# Substitutions in a helical minibinder against a NADAR domain

The starting design was a 64-residue minibinder of two helices, and its target was a NADAR domain-containing protein from Thripinae. All structures and binding changes described here were computed, and none was measured in the laboratory.

Target sequence: MAVVVNPPPAKIDHFRGDYAFLSNFTYSPIHRDGLEYPTVEHAFQAAKCLDMAGKQSILADSSPSAAKRLGRRVQLRPDWESVKVDIMLDILRLKFAPATDFAVQLVATGEAQLIEGNTWHDNYWGSCMCAKHRSRPGANVLGKLLTQVRKELMVSESVI

Starting binder: DDDDDDEELRDLIEELENHLDAMERQYRRNGGGGSSSAQQAANLARFVDIVTRIIAVLRRIAAR

The binder's first helix made most of the contacts. Its Glu7, Glu8 and Asp11 formed salt bridges with target Arg72, Arg69 and Lys68, respectively. Binder Asp11, Glu14, Glu15 and Asn18 gathered around target Phe25, while Glu17 and Asp21 lay against target Arg16. Farther along, binder Arg28 and Arg29 paired with target Asp18 and Asp101. From the second helix, Arg53 reached target Asp61 and Ser63.

Each step was made on the running best, initially this design. Residues below belong to the binder unless assigned to the target.

## The middle of the first helix

Step 1 combined Glu15→Gln and Arg29→Ser. Carrying both, the binder was predicted to bind far worse than the starting design. Glu15 had rested against target Phe25, Ser63 and Pro64, hydrogen bonding to both serines at target positions 63 and 65, including the backbone of the latter. Arg29 had paired with target Asp101. The variant could not be placed reliably, so neither the lost negative charge nor the lost positive one could be singled out.

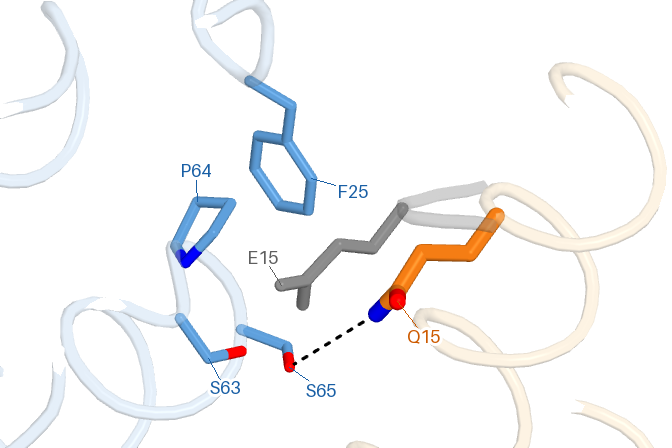
Glu15→Gln beside target Phe25, Ser63, Pro64 and Ser65, with the old side chain gray, the new one orange and target residues blue. Each close-up shows one of several predicted models, with close polar atoms joined by dashes; a bond that most other predictions lack is treated as absent in the text.

Step 2 made Glu17→Leu. Versus the running best, this variant was predicted to be the stronger binder. The salt bridge to target Arg16 disappeared, but leucine still lay against that residue. Arginine has a hydrocarbon stem beneath its charged tip, and nonpolar contact may have been worth more here than the ion pair. Leucine also favors helices. Leu17 was carried forward.

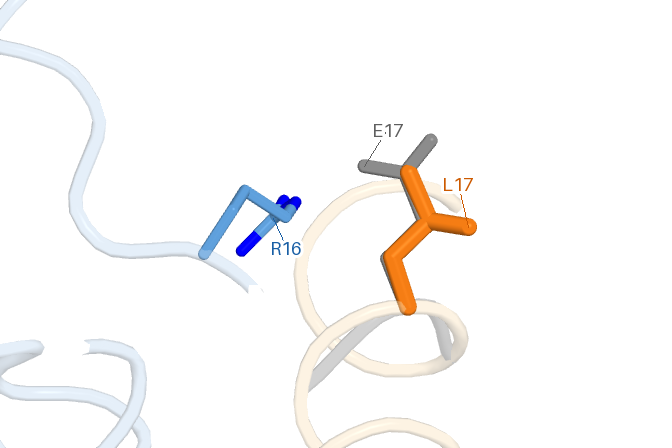
Glu17→Leu next to target Arg16.

Step 3 tried Glu14→Arg, which left predicted affinity about unchanged. In the running best, Glu14 formed a salt bridge with target Arg16. Arginine instead paired with target Glu116 and lay against target Phe25 and Trp120, but came close to the like charge of target Lys68. Elsewhere, Arg29 gained contact with target Gln105. Gains and losses may have cancelled, and Glu14 stayed.

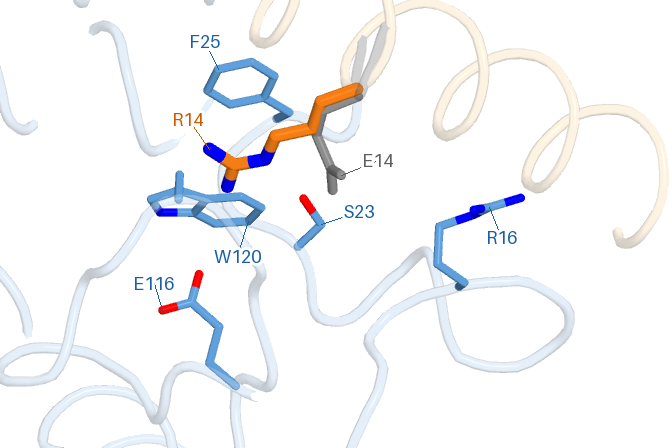
Glu14→Arg among target Arg16, Ser23, Phe25, Glu116 and Trp120.

Step 4 made Glu15→Leu, and with it the binder was expected to bind the target far worse. Leucine still touched target Phe25 and Pro64 but could not hydrogen bond to target Ser63 or Ser65. Asp11 also lost its backbone hydrogen bond to target Ser65, and Leu17 came away from target Arg16. New contacts from Glu7 and Asn18 did not compensate. This single substitution suggested that position 15 anchored the helix through its polar bonds, and Glu15 was retained.

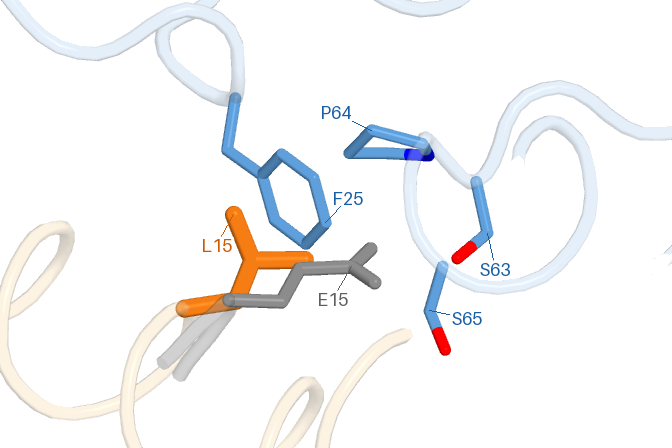
Glu15→Leu with target Phe25, Ser63, Pro64 and Ser65.

Step 5 introduced Asp11→Asn. Carrying it, the binder was predicted to bind like the running best. The salt bridge to target Lys68 went, yet the similarly sized asparagine kept the contacts with target Phe25, Ser65 and Lys68 and the backbone hydrogen bond to target Ser65. Fit appeared to matter more than charge here. The substitution was not adopted.

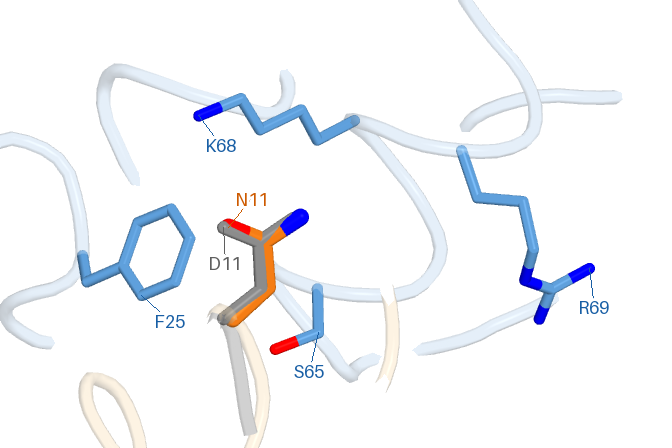
Asp11→Asn near target Phe25, Ser65, Lys68 and Arg69.

## Along the length of the first helix

Step 6 combined Glu7→Gln, Glu14→Gln and Asp21→Thr. Versus the running best, the variant was predicted to be a much weaker binder, and it was dropped. Glu7 and Glu14 had paired with target Arg72 and Arg16. Asp21 had sat against target Arg16, Gly17 and Ala20, hydrogen bonding to the glycine's backbone. No dependable pose emerged. Removing three acids facing a basic surface was a plausible cause, though their shares were unknown.

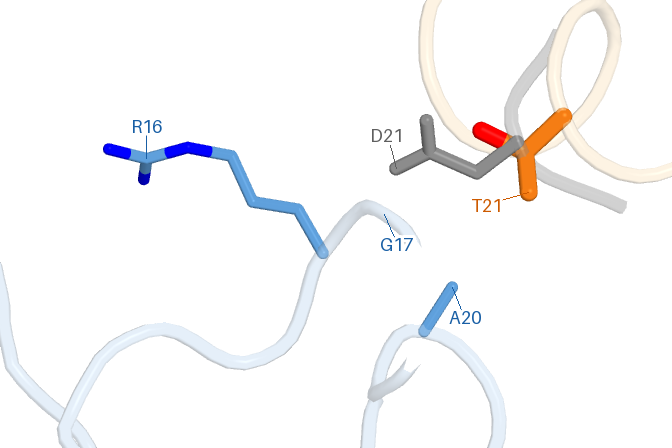
Asp21→Thr beside target Arg16, Gly17 and Ala20.

Step 7 brought together Glu8→Asp, Leu12→Glu and Glu14→Gln. They lowered predicted affinity sharply and were not kept. Glu8 had paired with target Arg69, Leu12 had rested on target Ser65, and Glu14 had paired with target Arg16. Putting a charge in place of a packed leucine can be costly, because it must shed water. With the variant's position uncertain, however, the contacts could not confirm that explanation.

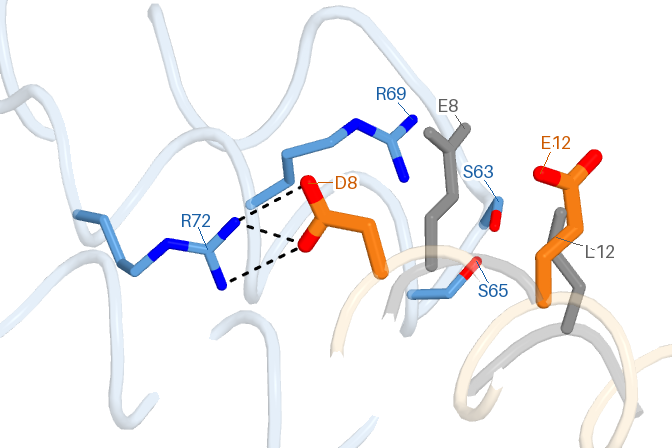
Glu8→Asp and Leu12→Glu with target Ser63, Ser65, Arg69 and Arg72.

Step 8 made Glu14→His and Asp21→Arg. With these, the binder was expected to bind far worse, so the running best stood. Both acids had been next to target Arg16, and the variant found no convincing placement. A long, positive arginine could have repelled that residue and could not have copied aspartate's bond to the backbone of target Gly17. The histidine's contribution remained unresolved.

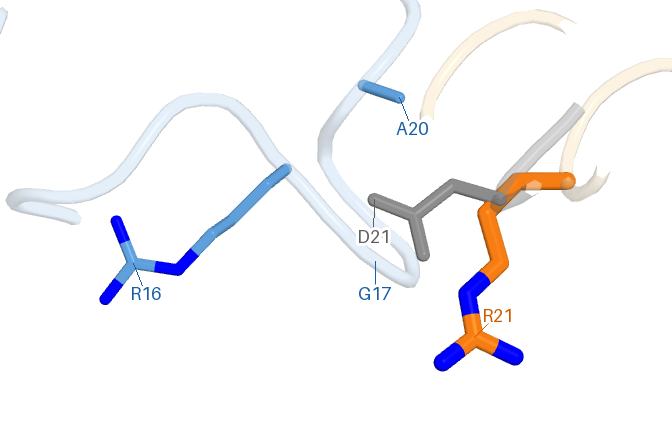
Asp21→Arg facing target Arg16, Gly17 and Ala20.

Step 9 paired Glu8→Asp with Ala22→Gln. Carrying both, the binder was predicted to bind better than the running best. The shorter Asp8 still touched target Arg69, but its salt bridge moved to target Arg72. Ala22 had made no lasting contact, whereas glutamine grazed target Ala20, Phe21 and Thr26. Leu12 gained a backbone hydrogen bond to target Ser65 and Arg25 a salt bridge with target Asp101, while Asn18 lost a bond to the backbone of target Ala20.

Both substitutions were carried forward, although neither could be credited alone. Asp8 was evidently tolerable, which shifted suspicion in step 7 toward its companions.

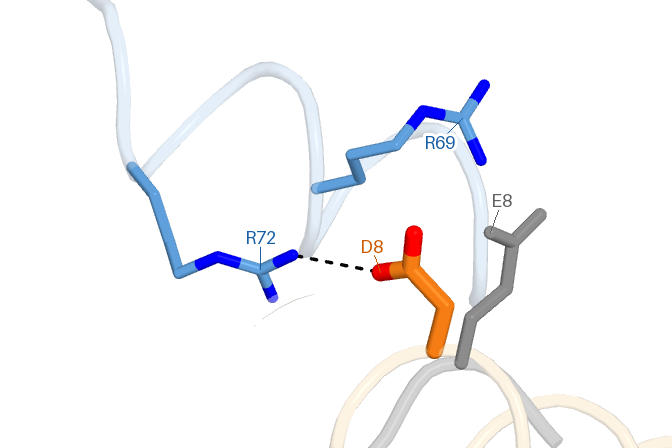
Glu8→Asp by target Arg69 and Arg72.

## Around target Phe25, Lys68 and Trp120

Step 10 combined Asp4→Glu and Glu14→Arg. Versus the running best, this was predicted to be a roughly equal binder. Glu4 kept the salt bridges with target Arg72 and Arg73 and added packing against the former. Glu14 by now lay on target Phe25 and Trp120. Arginine preserved those contacts and again paired with target Glu116 while approaching target Lys68. Neither substitution was kept.

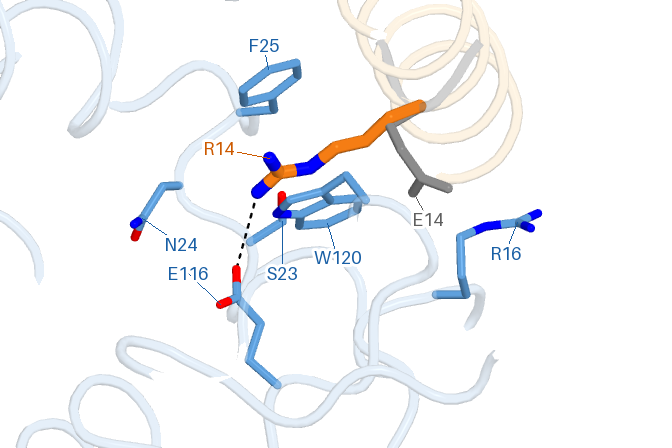
Glu14→Arg with target Arg16, Ser23, Asn24, Phe25, Glu116 and Trp120.

Step 11 repeated Asp11→Asn on the newer background, and it kept computed affinity about the same. Packing and the backbone hydrogen bond survived as before. The salt bridge to target Lys68 was lost, as was the one between Arg25 and target Asp101, suggesting that neither was essential. Asp11 remained.

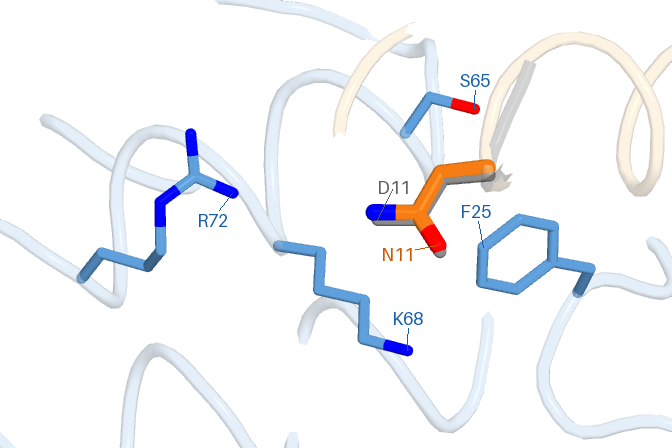
Asp11→Asn amid target Phe25, Ser65, Lys68 and Arg72.

Step 12 made Glu14→Arg alone, and the binder was expected to bind about equally well. Arginine once more touched target Phe25 and Trp120, with attraction to target Glu116 perhaps offset by repulsion from target Lys68. As in step 10, Glu7 gained a salt bridge to target Lys68 and Leu12 lost its backbone bond to target Ser65. Position 14 seemed to accept either charge, and glutamate stayed.

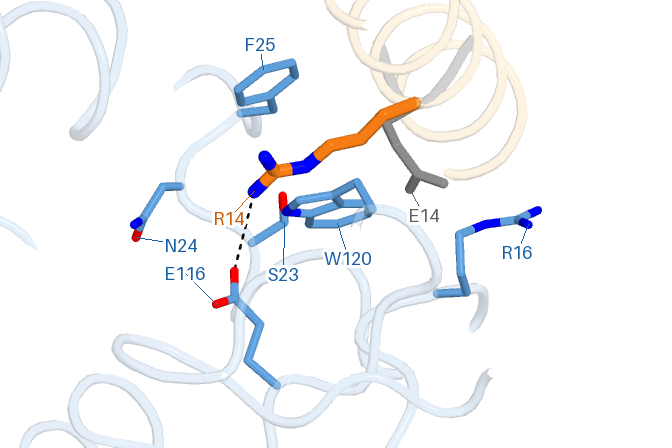
Glu14→Arg surrounded by target Arg16, Ser23, Asn24, Phe25, Glu116 and Trp120.

## The binder's N-terminal turns and their neighbors

Step 13 combined Asp5→Glu, Asp8→Tyr and Arg53→Lys. Carrying these, the binder was predicted to bind better than the running best. Asp5 had lacked a stable partner, whereas the longer glutamate reached target Arg69. Tyr8 gave up the salt bridge to target Arg72 and lay against target Ser65 and Arg69. On the second helix, Lys53 kept the pairing with target Asp61 and touched target Ser63. Asp4 also gained a salt bridge to target Arg69, Gln22 settled on target Thr26, and Asn18 recovered its bond to the backbone of target Ala20.

Aromatic rings pack well against arginine, so tyrosine may have supplied surface while nearby acids supplied charge. The effects were not separated, and all three substitutions were carried forward.

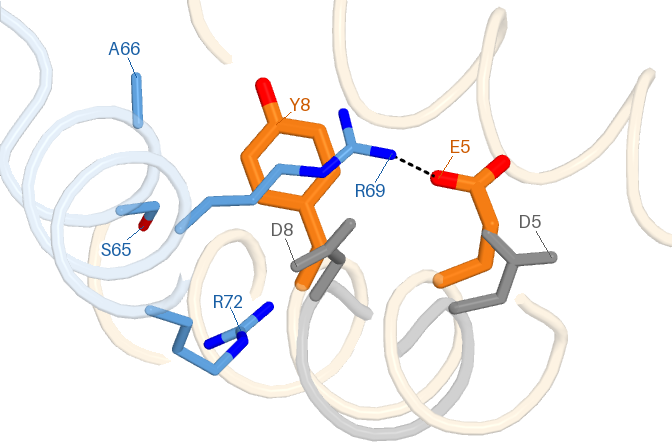
Asp8→Tyr and Asp5→Glu with target Ser65, Ala66, Arg69 and Arg72.

Step 14 made Arg10→Gln. Versus the running best, the variant was predicted to be about as good a binder. Glutamine stayed against target Trp120 and removed a positive charge from near target Lys68. That repulsion may have been mild, or balanced by arginine's affinity for aromatic rings. Arg10 was retained.

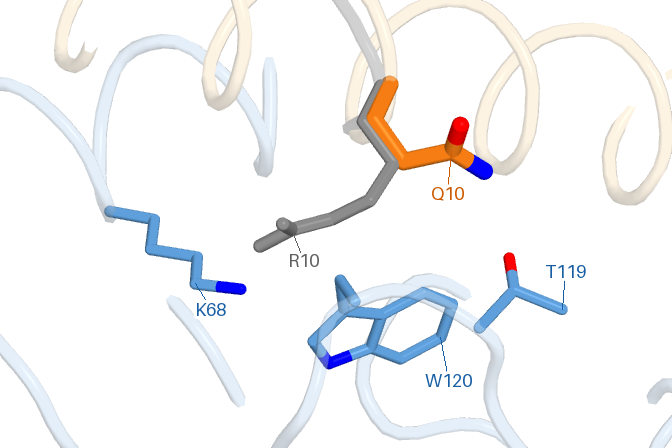
Arg10→Gln near target Lys68, Thr119 and Trp120.

Step 15 joined Glu7→Arg, Glu14→Lys and Glu15→Gln. They cut predicted affinity steeply and were discarded. Glu7 had paired with target Arg72, Glu14 had touched target Trp120, and Glu15 had held target Ser63 and Ser65. The variant had no trustworthy pose. Two charge reversals near a basic patch could have contributed, as could the change at position 15.

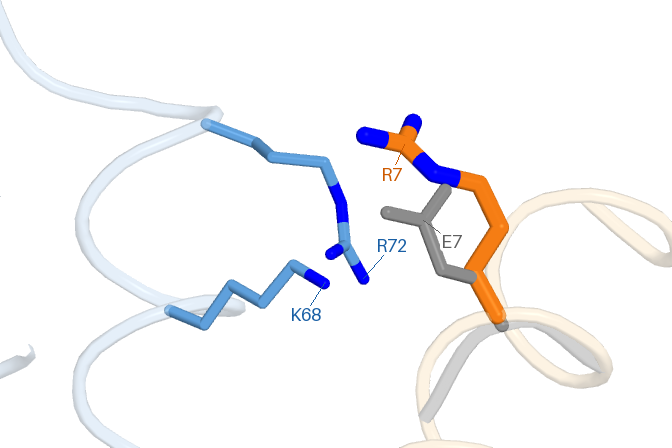
Glu7→Arg near target Lys68 and Arg72, with the variant laid onto the earlier design's pose.

Step 16 made Tyr8→Arg and Glu15→Gln. With this pair, the binder was expected to bind far worse, and the running best stood. Again its placement was uncertain. Arginine would have put a positive charge where tyrosine had rested on target Arg69. Gln15 had accompanied a large predicted loss each time it appeared, though never alone. A neutral amide may be a poor substitute for a carboxylate accepting several hydrogen bonds.

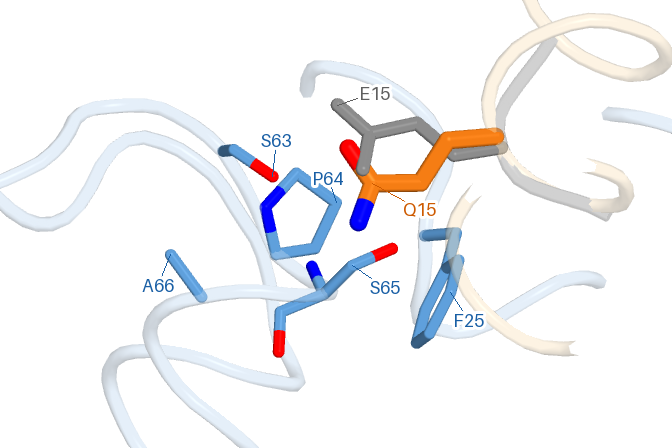
Glu15→Gln beside target Phe25, Ser63, Pro64, Ser65 and Ala66, with the variant laid onto the earlier design's pose.

Step 17 made Glu5→Asn. Carrying it, the binder was predicted to bind much like the running best. A hydrogen bond to target Arg69 replaced the salt bridge, suggesting that a neutral polar contact sufficed here. Glu5 stayed.

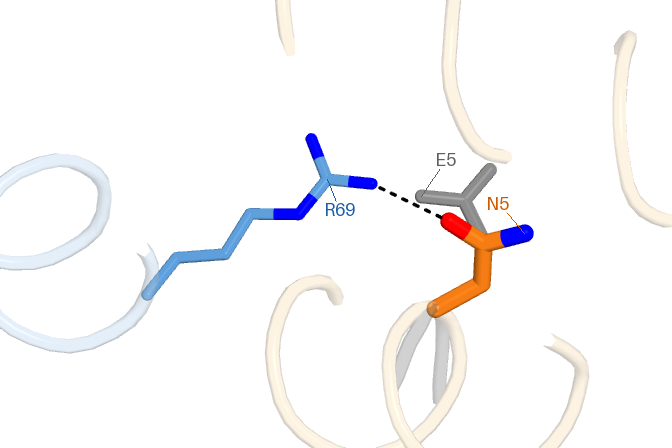
Glu5→Asn next to target Arg69.

## The interface as a whole

The overall best was the design from step 13. It differed from the start by Asp5→Glu, Glu8→Tyr, Glu17→Leu, Ala22→Gln and Arg53→Lys, and was predicted to bind far better, with a confidently modelled interface.

Final binder: DDDDEDEYLRDLIEELLNHLDQMERQYRRNGGGGSSSAQQAANLARFVDIVTKIIAVLRRIAAR

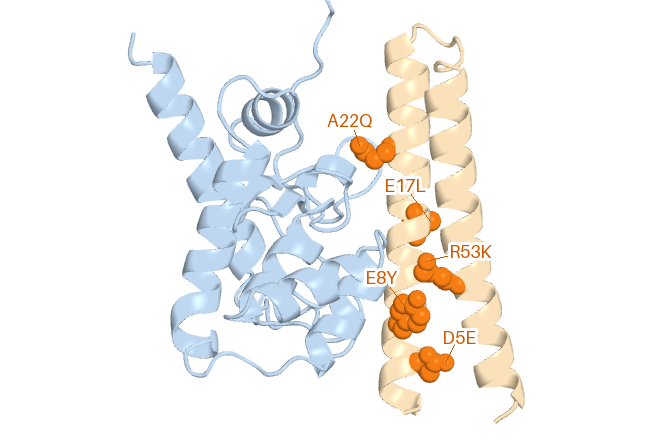
The final complex, with the target pale blue, the binder pale orange and side chains that differ from the start shown as orange spheres.

The predictions favored a helix anchored by Glu15, whose carboxylate engaged target Ser63 and Ser65. Toward target Arg69, Arg72 and Arg73, they favored acids at positions 4 and 7, a polar residue at 5 and tyrosine at 8, although only position 5 was tested alone. Position 11 suited a short polar side chain, charged or not, and position 17 favored leucine against target Arg16. Positions 10 and 14, beside target Trp120, tolerated changes of charge.

The best model also kept Leu12 on target Ser65, Asn18 and Gln22 on target Thr26, and Asp21 at the target's Arg16–Gly17 loop. Basic residues at 25, 28, 29 and 53 met target Asp101, Asp18 and Asp61.

Above all, the predictions argued against replacing Glu15. Less certainly, since these changes came only in combinations, they disfavored glutamate at 12, arginine at 7, 8 or 21, and removing several acids from the binding face at once.